# Side-chain changes in a minibinder against a Chloroflexota DinB-like domain-containing protein

The target is a DinB-like domain-containing protein from Chloroflexota.

Target sequence: MSEDTREQLISKLETSQRQLTALLNSVADNQDWQPSPDAWSFRYQAAHLATVEKEAYWDRVTRIAAGENPHFEPYFNTGRDFSQHELGNSLREWAVTRRKIIDFVRSLPQEKITLTGTHDTFGTITVLDVLQGMLDHDREHLGELTQLVADCRTEVQHS

Starting binder sequence: PSPEDFTVEDVMRQQREGKALLAGGATAENSPEETVELARAMLEAARRPSIDVELRRVGRFLAERLLRRVAAAR

Structure prediction before any mutation:
């Protein structure tokens, strides 16, 4: 069961990353466009994806698999300054970290798949629960960015 | 655009309150109406694209449980 679930999650994560990458690349020339002053730009979106992967997801999967029984607080980037992060570079960094996570999880022996950590809100989580959270996170961004890209194109055409 | 600016700190304060209500069970001080109002505010915050997705997921998780608790008490 967990082996089938692991490979299914990995396949879905590869797909969601490709979809997000294609979408963000399609608006790279407008990476600083914002739908409103308090909304994220596409630059910020890409930097966020790369940063959460490295600082949260990689950390979570490796520490759970190491048997540390770690405790995690919710992760967030709001208020960080990503103005020096270029969208294309962020997407390349994200791809490197995502590949690293996927390769790490795919190679884990079965006994490490059952190890746990604790999330402040979601409770007891395994490595596979972290992967499911990554997928949910990707899908929320994908739905949101699909609309934002459409809005950006409409606004640019009318300017 | 809300007339009130919400910060990540405001979102986290709402979530701490919701967590405490869920943990408190019968000792919670909020009325059912106040609990529903908090849950609705947390769901509204979870729709803001300026709030990180993980915080939005946390808010929805807590709000759904608060609403289920109130519904079960009827």
């Amino acid at each position: 069961m967990s082996e089938d679930t692991r490979e299914q999650l990995i396949s879905k994560l590869e797909t969601s990353q490709r979809q997000l990458t294609a979408l963000l690349n399609s608006v790279a020339d407008n990476q600083d466009w914002q739908p409103s002053p308090d909304a994220w730009s596409f630059r910020y979106q890409a930097a966020h994806l790369a940063t959460v992967e490295k600082e949260a997801y990689w950390d979570r999967v490796t520490r759970i698999a190491a048997g540390e029984n770690p405790h995690f607080e919710p992760y967030f980037n709001t208020g960080r300054d990503f103005s020096q992060h270029e969208l294309g570079n962020s997407l390349r960094e994200w791809a490197v970290t995502r590949r690293k996570i996927i390769d790490f999880v795919r190679s884990l022996p079965q006994e490490k798949i059952t190890l746990t950590g604790t999330h402040d809100t979601f409770g007891t989580i395994t490595v596979l629960d972290v992967l499911q959270g990554m997928l949910d996170h990707d899908r929320e961004h994908l739905g949101e960015l699909t609309q934002l890209v459409a809005d950006c194109r409409t606004e640019v055409q009318h300017s | 655009p809300s007339p009130e600016d919400f910060t990540v700190e405001d979102v986290m304060r709402q979530q701490r309150e919701g967590k405490a209500l869920l943990a408190g069970g019968a000792t919670a001080e909020n009325s059912p109406e106040e609990t529903v109002e908090l849950a609705r505010a947390m769901l509204e915050a979870a729709r803001r694209p300026s709030i990180d997705v993980e915080l939005r997921r946390v808010g929805r998780f807590l709000a759904e449980r608060l609403l289920r608790r109130v519904a079960a008490a009827r």

All structures and binding changes here are computed, not measured, and reflect how a predictive model rates each variant's interface.

## Mutant 1: E54->D

Binder E54, in helix 3, forms a salt bridge with target R60. It also packs against target P74 and Y75 and hydrogen-bonds to H119 and the Y75 backbone. Shortening it to aspartate is computed to be strongly unfavorable, and no reliable complex emerges. The charge is preserved, so the likely problem is reach: a carboxylate held one methylene closer to the helix may fall short of its partners.

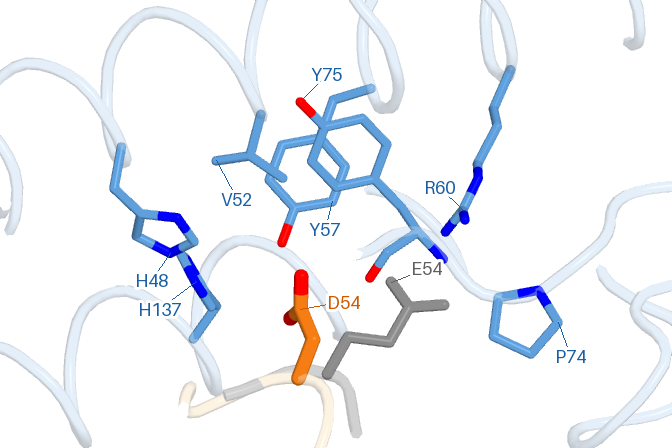
E54->D near target R60, P74 and Y75, with the old side chain in gray, the new one in orange and target residues in blue. Each close-up shows one of several predicted models, with close polar atoms joined by dashes; the description keeps to bonds found in a majority of the models.

## Mutant 2: E54->P, L55->R, R57->Q, V58->K

Alongside E54 in helix 3, L55 lies on target F76, R57 pairs with target D136 and touches F122, and V58 rests on target P74, T121 and F122. Against the starting design, still the incumbent, the set is computed to be highly unfavorable. The binder cannot be placed with confidence. Proline may distort the helix, and charges replace nonpolar packing groups, but the effects cannot be separated.

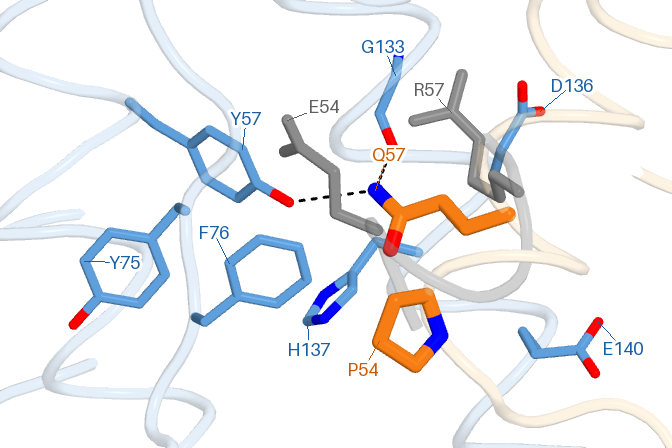
E54->P and R57->Q near target Y75, F76 and D136.

## Mutant 3: D52->N

Binder D52, in the loop before helix 3, packs against target W40 and F76 and hydrogen-bonds to T78 and the N77 backbone. The amide substitution is computed to be very unfavorable and leaves the binding mode uncertain. Asparagine is nearly the same size, which suggests that the site favors a charged carboxylate, the stronger hydrogen-bond acceptor.

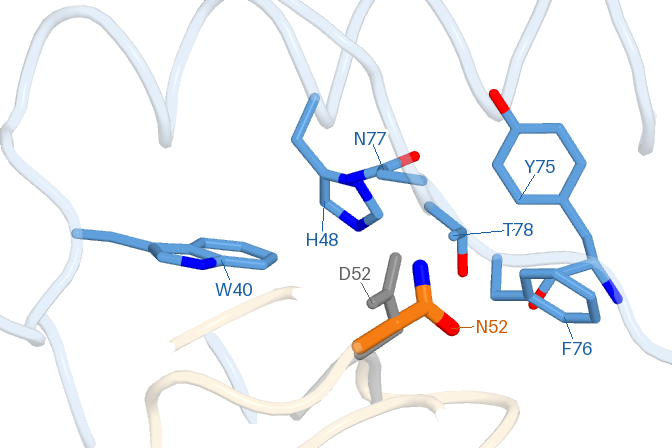
D52->N beside target W40, F76, N77 and T78.

## Mutant 4: K19->R, D52->E

K19, in helix 1, hydrogen-bonds to the backbone of target D120, while binder D52 holds the target's N77–T78 segment. Although both changes conserve charge, the pair is computed to be strongly unfavorable. No dependable pose results. Glutamate may be too long for the aspartate's site, though the arginine could also contribute.

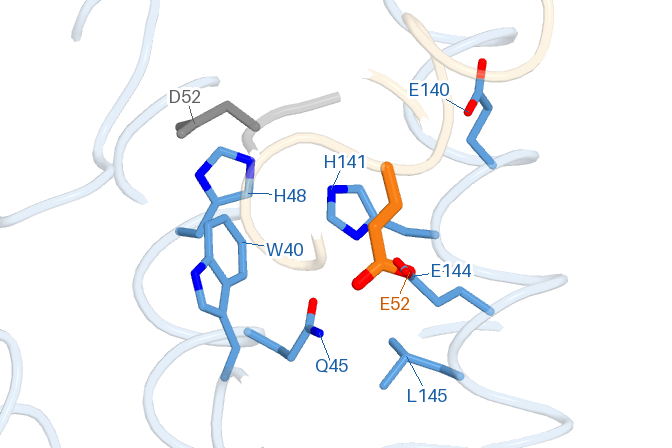
D52->E, laid onto the earlier design's pose, near target W40, H48 and E144.

## Mutant 5: R60->Q

The binder's own R60, in helix 3, forms a salt bridge with target E140. Its replacement is computed to be roughly neutral, and the incumbent stays. Glutamine finds no steady partner. Elsewhere, binder S50 gains contact with target A39 and W40, while binder R57 leaves target F122. The salt bridge appears dispensable, perhaps because water competes for it.

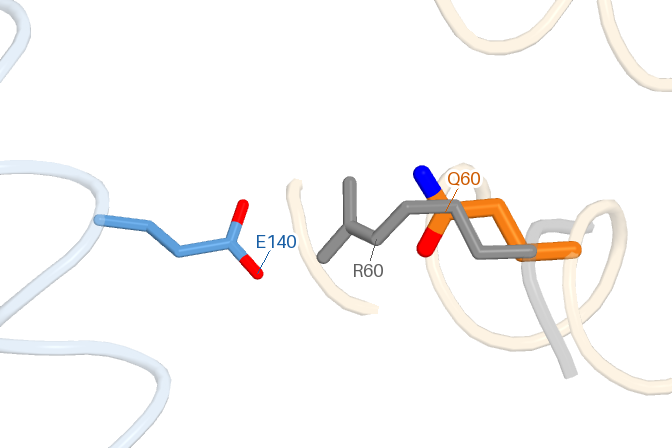
Binder R60->Q opposite target E140.

## Mutant 6: S50->N

S50, in the loop before helix 3, only grazes target D38 and W40. Asparagine here is computed to be favorable, and this mutant becomes the incumbent. N50 brushes target A39 and T78 as well as D38 and W40. The longer polar group may fit this edge better, but such light contacts explain the gain only in part.

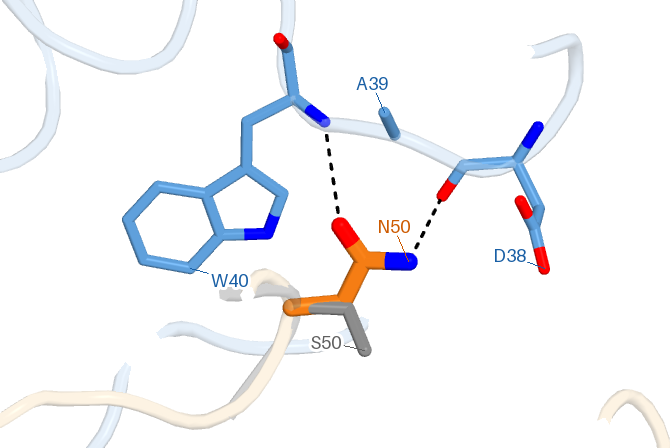
S50->N beside target D38, A39 and W40.

## Mutant 7: N50->Q, L62->H

Binder N50 lightly touches target D38, A39, W40 and T78, and L62 in helix 3 packs against target T121. Together the changes are computed to be unfavorable. Q50 retains only a faint contact with W40, H62 hardly reaches T121, and binder D52 loses a hydrogen bond to the T78 backbone. Loosening at either end of the interface could be responsible.

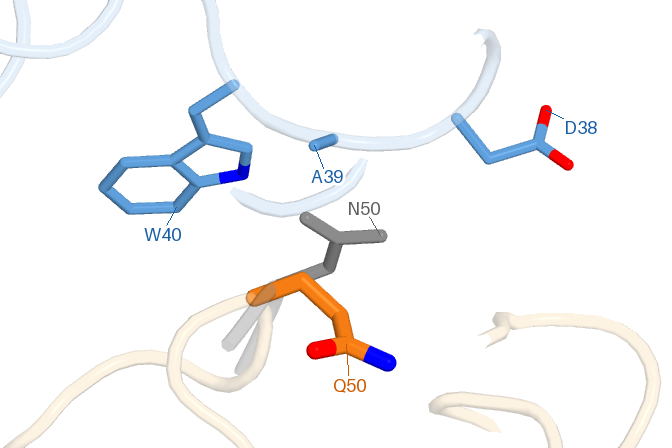
N50->Q beside target D38, A39 and W40.

## Mutant 8: M12->L, E54->M, L55->D, F61->Y

Binder M12 in helix 1 and L55 both lie against target F76, E54 pairs with target R60, and F61 covers target T121 and F122. The combination is computed to be severely unfavorable, with no trustworthy arrangement of the chains. Removing the glutamate and placing a charge against an aromatic ring are both plausible causes.

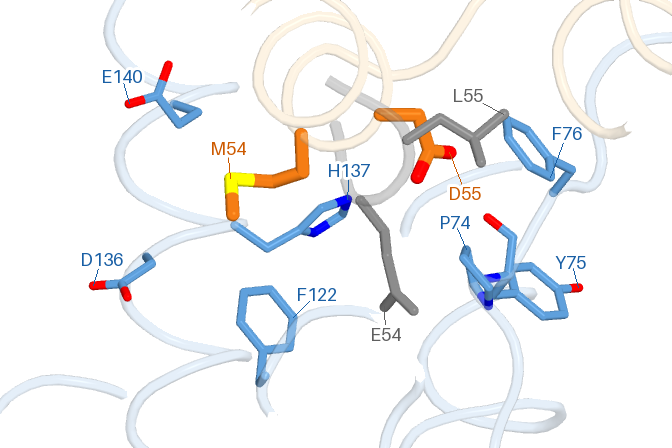
E54->M and L55->D near target P74, Y75 and F76.

## Mutant 9: V8->L, M12->L, T35->S, A41->S

In helix 1, V8 packs against target F76 and T78, and M12 against F76. Binder T35 and A41, in helix 2, have no lasting target contact. This set is computed to be favorable and joins N50 in the new incumbent. Both leucines rest on F76, while the serines stay off the interface. Leucine may cover the ring better and also favors helix more than valine does, but no single change can be credited.

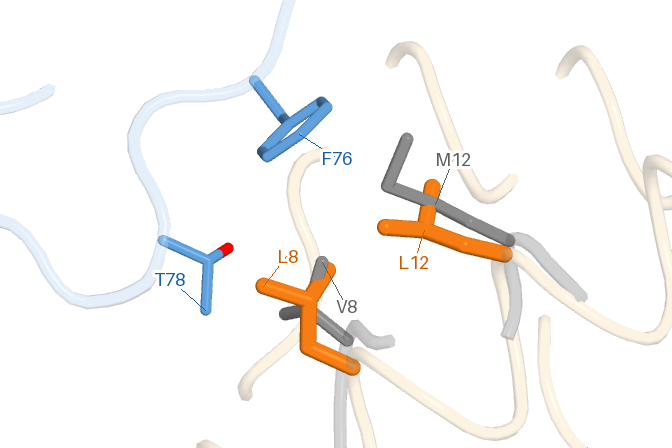
V8->L and M12->L near target F76 and T78.

## Mutant 10: E54->M

Binder E54 still engages target R60, H119, P74 and Y75. Methionine, now tried alone, is computed to be strongly unfavorable. It packs among target V52, Y57, Y75 and H137, but the salt bridge and hydrogen bonds are gone. Binder D52 also loses its hydrogen bonds to target T78, and binder R57 leaves F122. Read with mutant 1, this suggests that the position needs both length and a carboxylate.

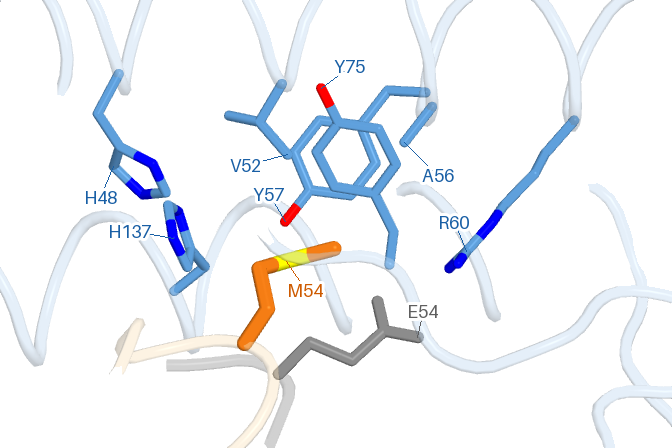
E54->M among target V52, Y57, R60, Y75 and H137.

## Mutant 11: L12->R, N50->V, I51->D, V53->T

Binder L12 lies on target F76. In the incumbent, N50 packs against target W40 and hydrogen-bonds to the D38 backbone, I51 skims target T78, and V53 sits on target H137, E140 and H141. The computed effect is very unfavorable, and the binder shifts.

R12 still touches F76, V50 loses steady contact, D51 meets W40, and T53 moves to target V52, Y75 and H137. Binder L8 comes off F76, and E54 stops packing on P74 and Y75 despite new contacts with the Y75 backbone and H119. Polar groups at formerly nonpolar positions probably disturb the fit.

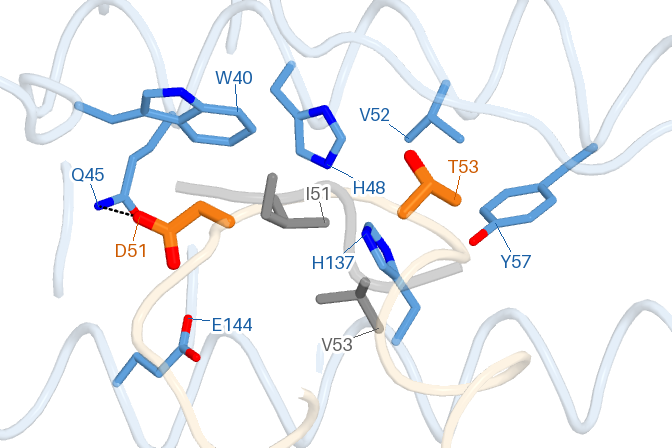
V53->T and I51->D near target W40, V52 and H137.

## Mutant 12: E4->Q, K19->N, I51->S, E54->T

Binder E4 grazes target W40, T78 and G79, and I51 also grazes T78. K19 now forms a salt bridge with target D120, as E54 does with target R60. These changes are computed to be highly unfavorable. Q4 and S51 have no steady partners, and N19 only brushes D120 and T121. T54 keeps a hydrogen bond to the Y75 backbone and touches target H137. Both salt bridges disappear, and the earlier single changes make position 54 the leading suspect.

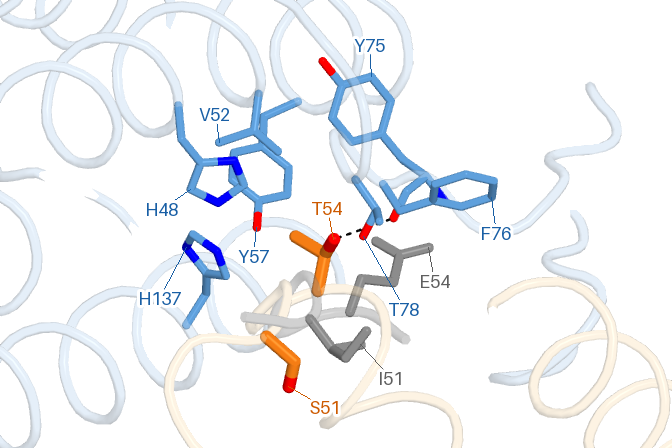
E54->T and I51->S near target Y75, T78 and H137.

## Mutant 13: R69->A

Binder R69, late in helix 3, makes no persistent target contact. Trimming it is computed to be essentially neutral, so it is not carried forward. Alanine likewise touches nothing on the target and is well suited to a helix.

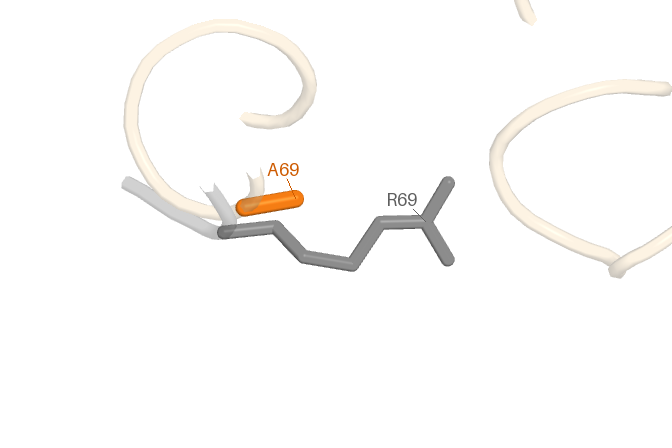
R69->A, with no target residue near enough to be drawn.

## Mutant 14: N50->Q, L55->D

Binder N50 contacts target W40 and the D38 backbone, and L55 packs on target F76. The pair is computed to be strongly unfavorable, and the prediction settles on no convincing complex. Q50 also occurs in mutant 7, where the loss is smaller. That points toward D55, whose charge would be costly to bury against F76, although it is never tested alone.

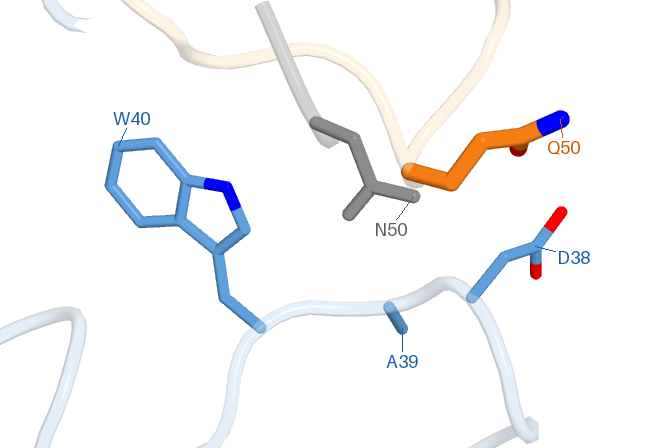
N50->Q next to target D38, A39 and W40.

## Mutant 15: S35->I, R48->N, N50->K, A73->R

Of these binder residues, only N50 steadily touches the target, at D38 and W40. The set is computed to make little difference, and the incumbent remains. K50 packs against target D38 and A39, the other new residues stay clear, and binder R56 loses a salt bridge to target E140. Position 50 seems able to accept another polar residue, with lysine perhaps helped by the acidic D38.

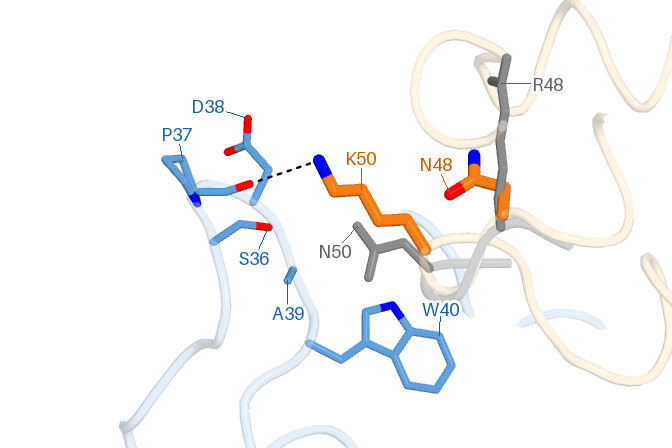
N50->K and R48->N near target D38, A39 and W40.

## Mutant 16: S2->R, E44->V

Neither binder S2, near the N terminus, nor E44, in helix 2, has a steady target partner. Changing both is computed to be favorable, and they are carried forward in the new incumbent. R2 and V44 also lie off the interface, so direct contacts do not explain the gain. The binder does become less negative, which may suit a target face bearing several acidic residues.

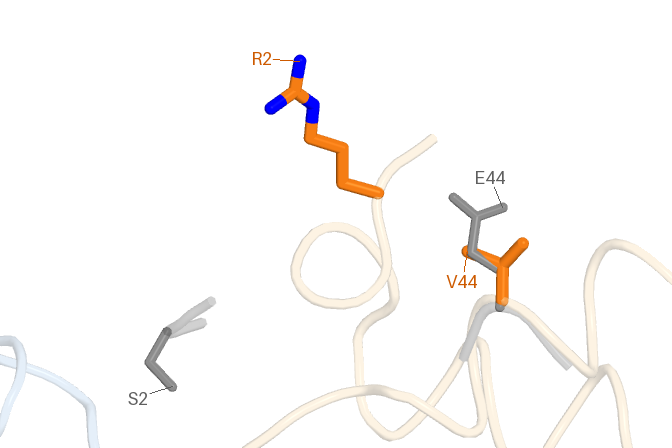
S2->R and E44->V, with the old binder laid onto the new pose and no target residue near enough to be drawn.

## Mutant 17: L8->N, K19->H, D52->N, V53->Y

Binder L8 packs on target F76 and T78, and K19 pairs with target D120. D52 touches target H48 and F76 and hydrogen-bonds to N77 and T78, while V53 rests on target H137, E140 and H141. The mutant is computed to be very unfavorable.

N8 loses F76, H19 trades the salt bridge for packing and a hydrogen bond to target T121, and Y53 loses H141. N52 still hydrogen-bonds to N77 and T78 but leaves H48. As in mutant 3, the amide may be a poor substitute for a charged acceptor, though the other changes could share the cost.

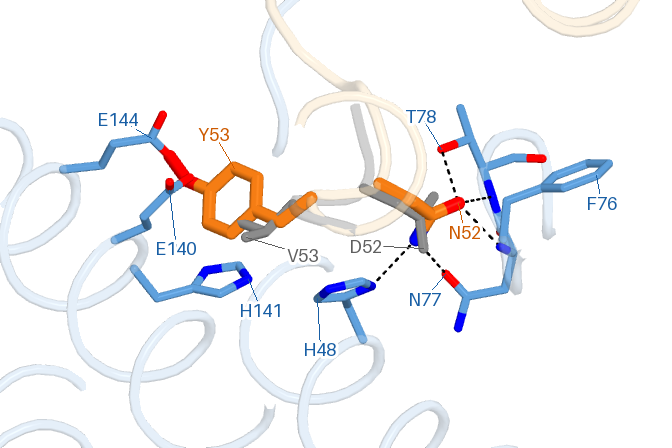
D52->N and V53->Y near target H48, N77, T78 and H141.

## Mutant 18: A26->P

A26 sits in the loop after helix 1, out of steady contact with the target. Proline is computed to be about neutral and is not kept. It gains no target contact, and the loop apparently accommodates its restricted backbone.

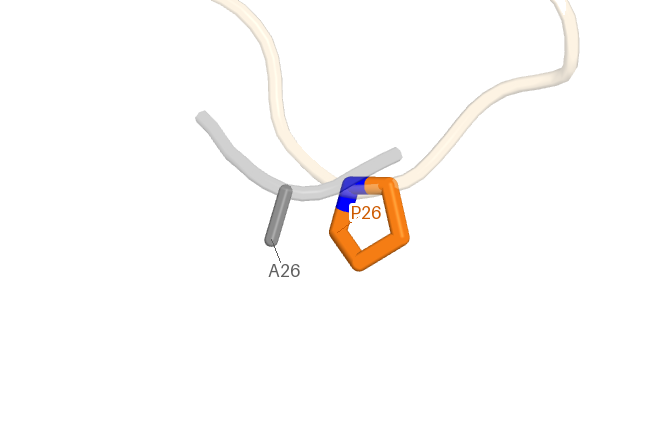
A26->P, with the old binder laid onto the new pose and no target residue near enough to be drawn.

## Mutant 19: N50->R, I51->F, R56->L, R60->M

Binder N50 now packs on target A39 and W40 and hydrogen-bonds to the W40 backbone, and I51 packs on target T78. Binder R56 forms salt bridges with target E140 and E144, and binder R60 with E140. Replacing all four is computed to be strongly unfavorable, leaving the pose unresolved. Since losing binder R60 alone is tolerated in mutant 5, the cause may be the loss of both arginines from this acidic patch, or crowding in the loop.

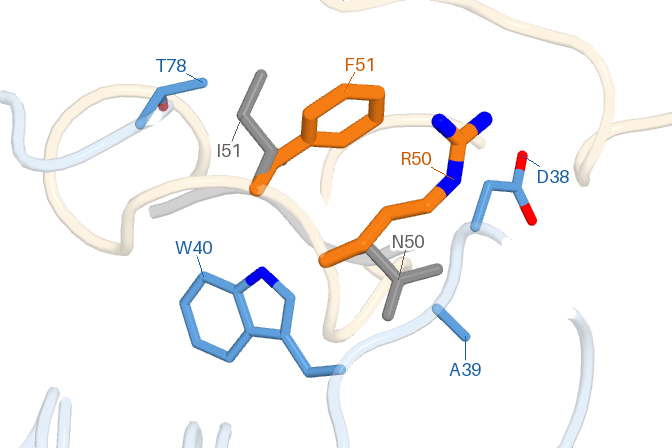
N50->R and I51->F near target D38, A39, W40 and T78.

## What the target asks of a binder

The best design is mutant 16, which carries S2->R, V8->L, M12->L, T35->S, A41->S, E44->V and S50->N. It is computed to be far more favorable than the start, and its interface is predicted with confidence.

Final binder sequence: PRPEDFTLEDVLRQQREGKALLAGGATAENSPEESVELARSMLVAARRPNIDVELRRVGRFLAERLLRRVAAAR

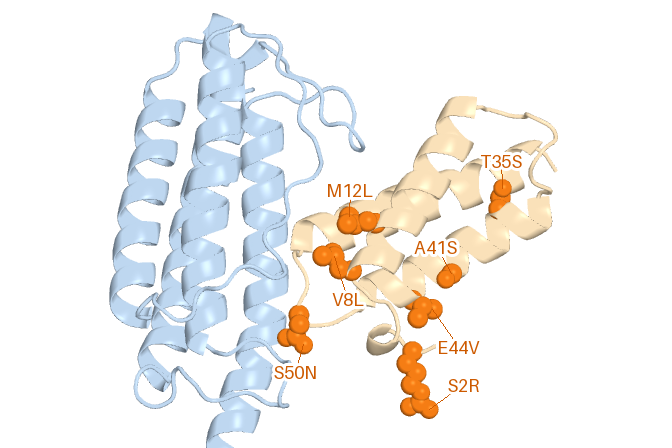
The final complex, with the target in pale blue, the binder in pale orange and side chains that differ from the start as orange spheres.

The predictions most clearly favor two carboxylates on the binder: glutamate at 54, reaching target R60, H119 and the Y75 backbone, and aspartate at 52, against target N77 and T78. Every mutant that alters either is computed to be strongly unfavorable, even when the substitution is conservative.

Around them, the favored design has nonpolar side chains. Binder L8, L12 and L55 cover target F76, and V53 sits against target H137, E140 and H141. Binder V58, F61 and L62 cover the target's T121–F122 patch. The evidence for these positions comes from combined changes, so their individual weights are uncertain.

Toward the edges, asparagine is favored over serine at binder position 50, beside target A39 and W40. Binder K19 and R56 supply positive partners for target D120 and for E140 and E144, while binder R60 appears optional. The predictions argue against shortening or neutralizing the key carboxylates, adding charge against F76, or stripping both arginines from the acidic patch. Positions away from the target leave the most room for variation.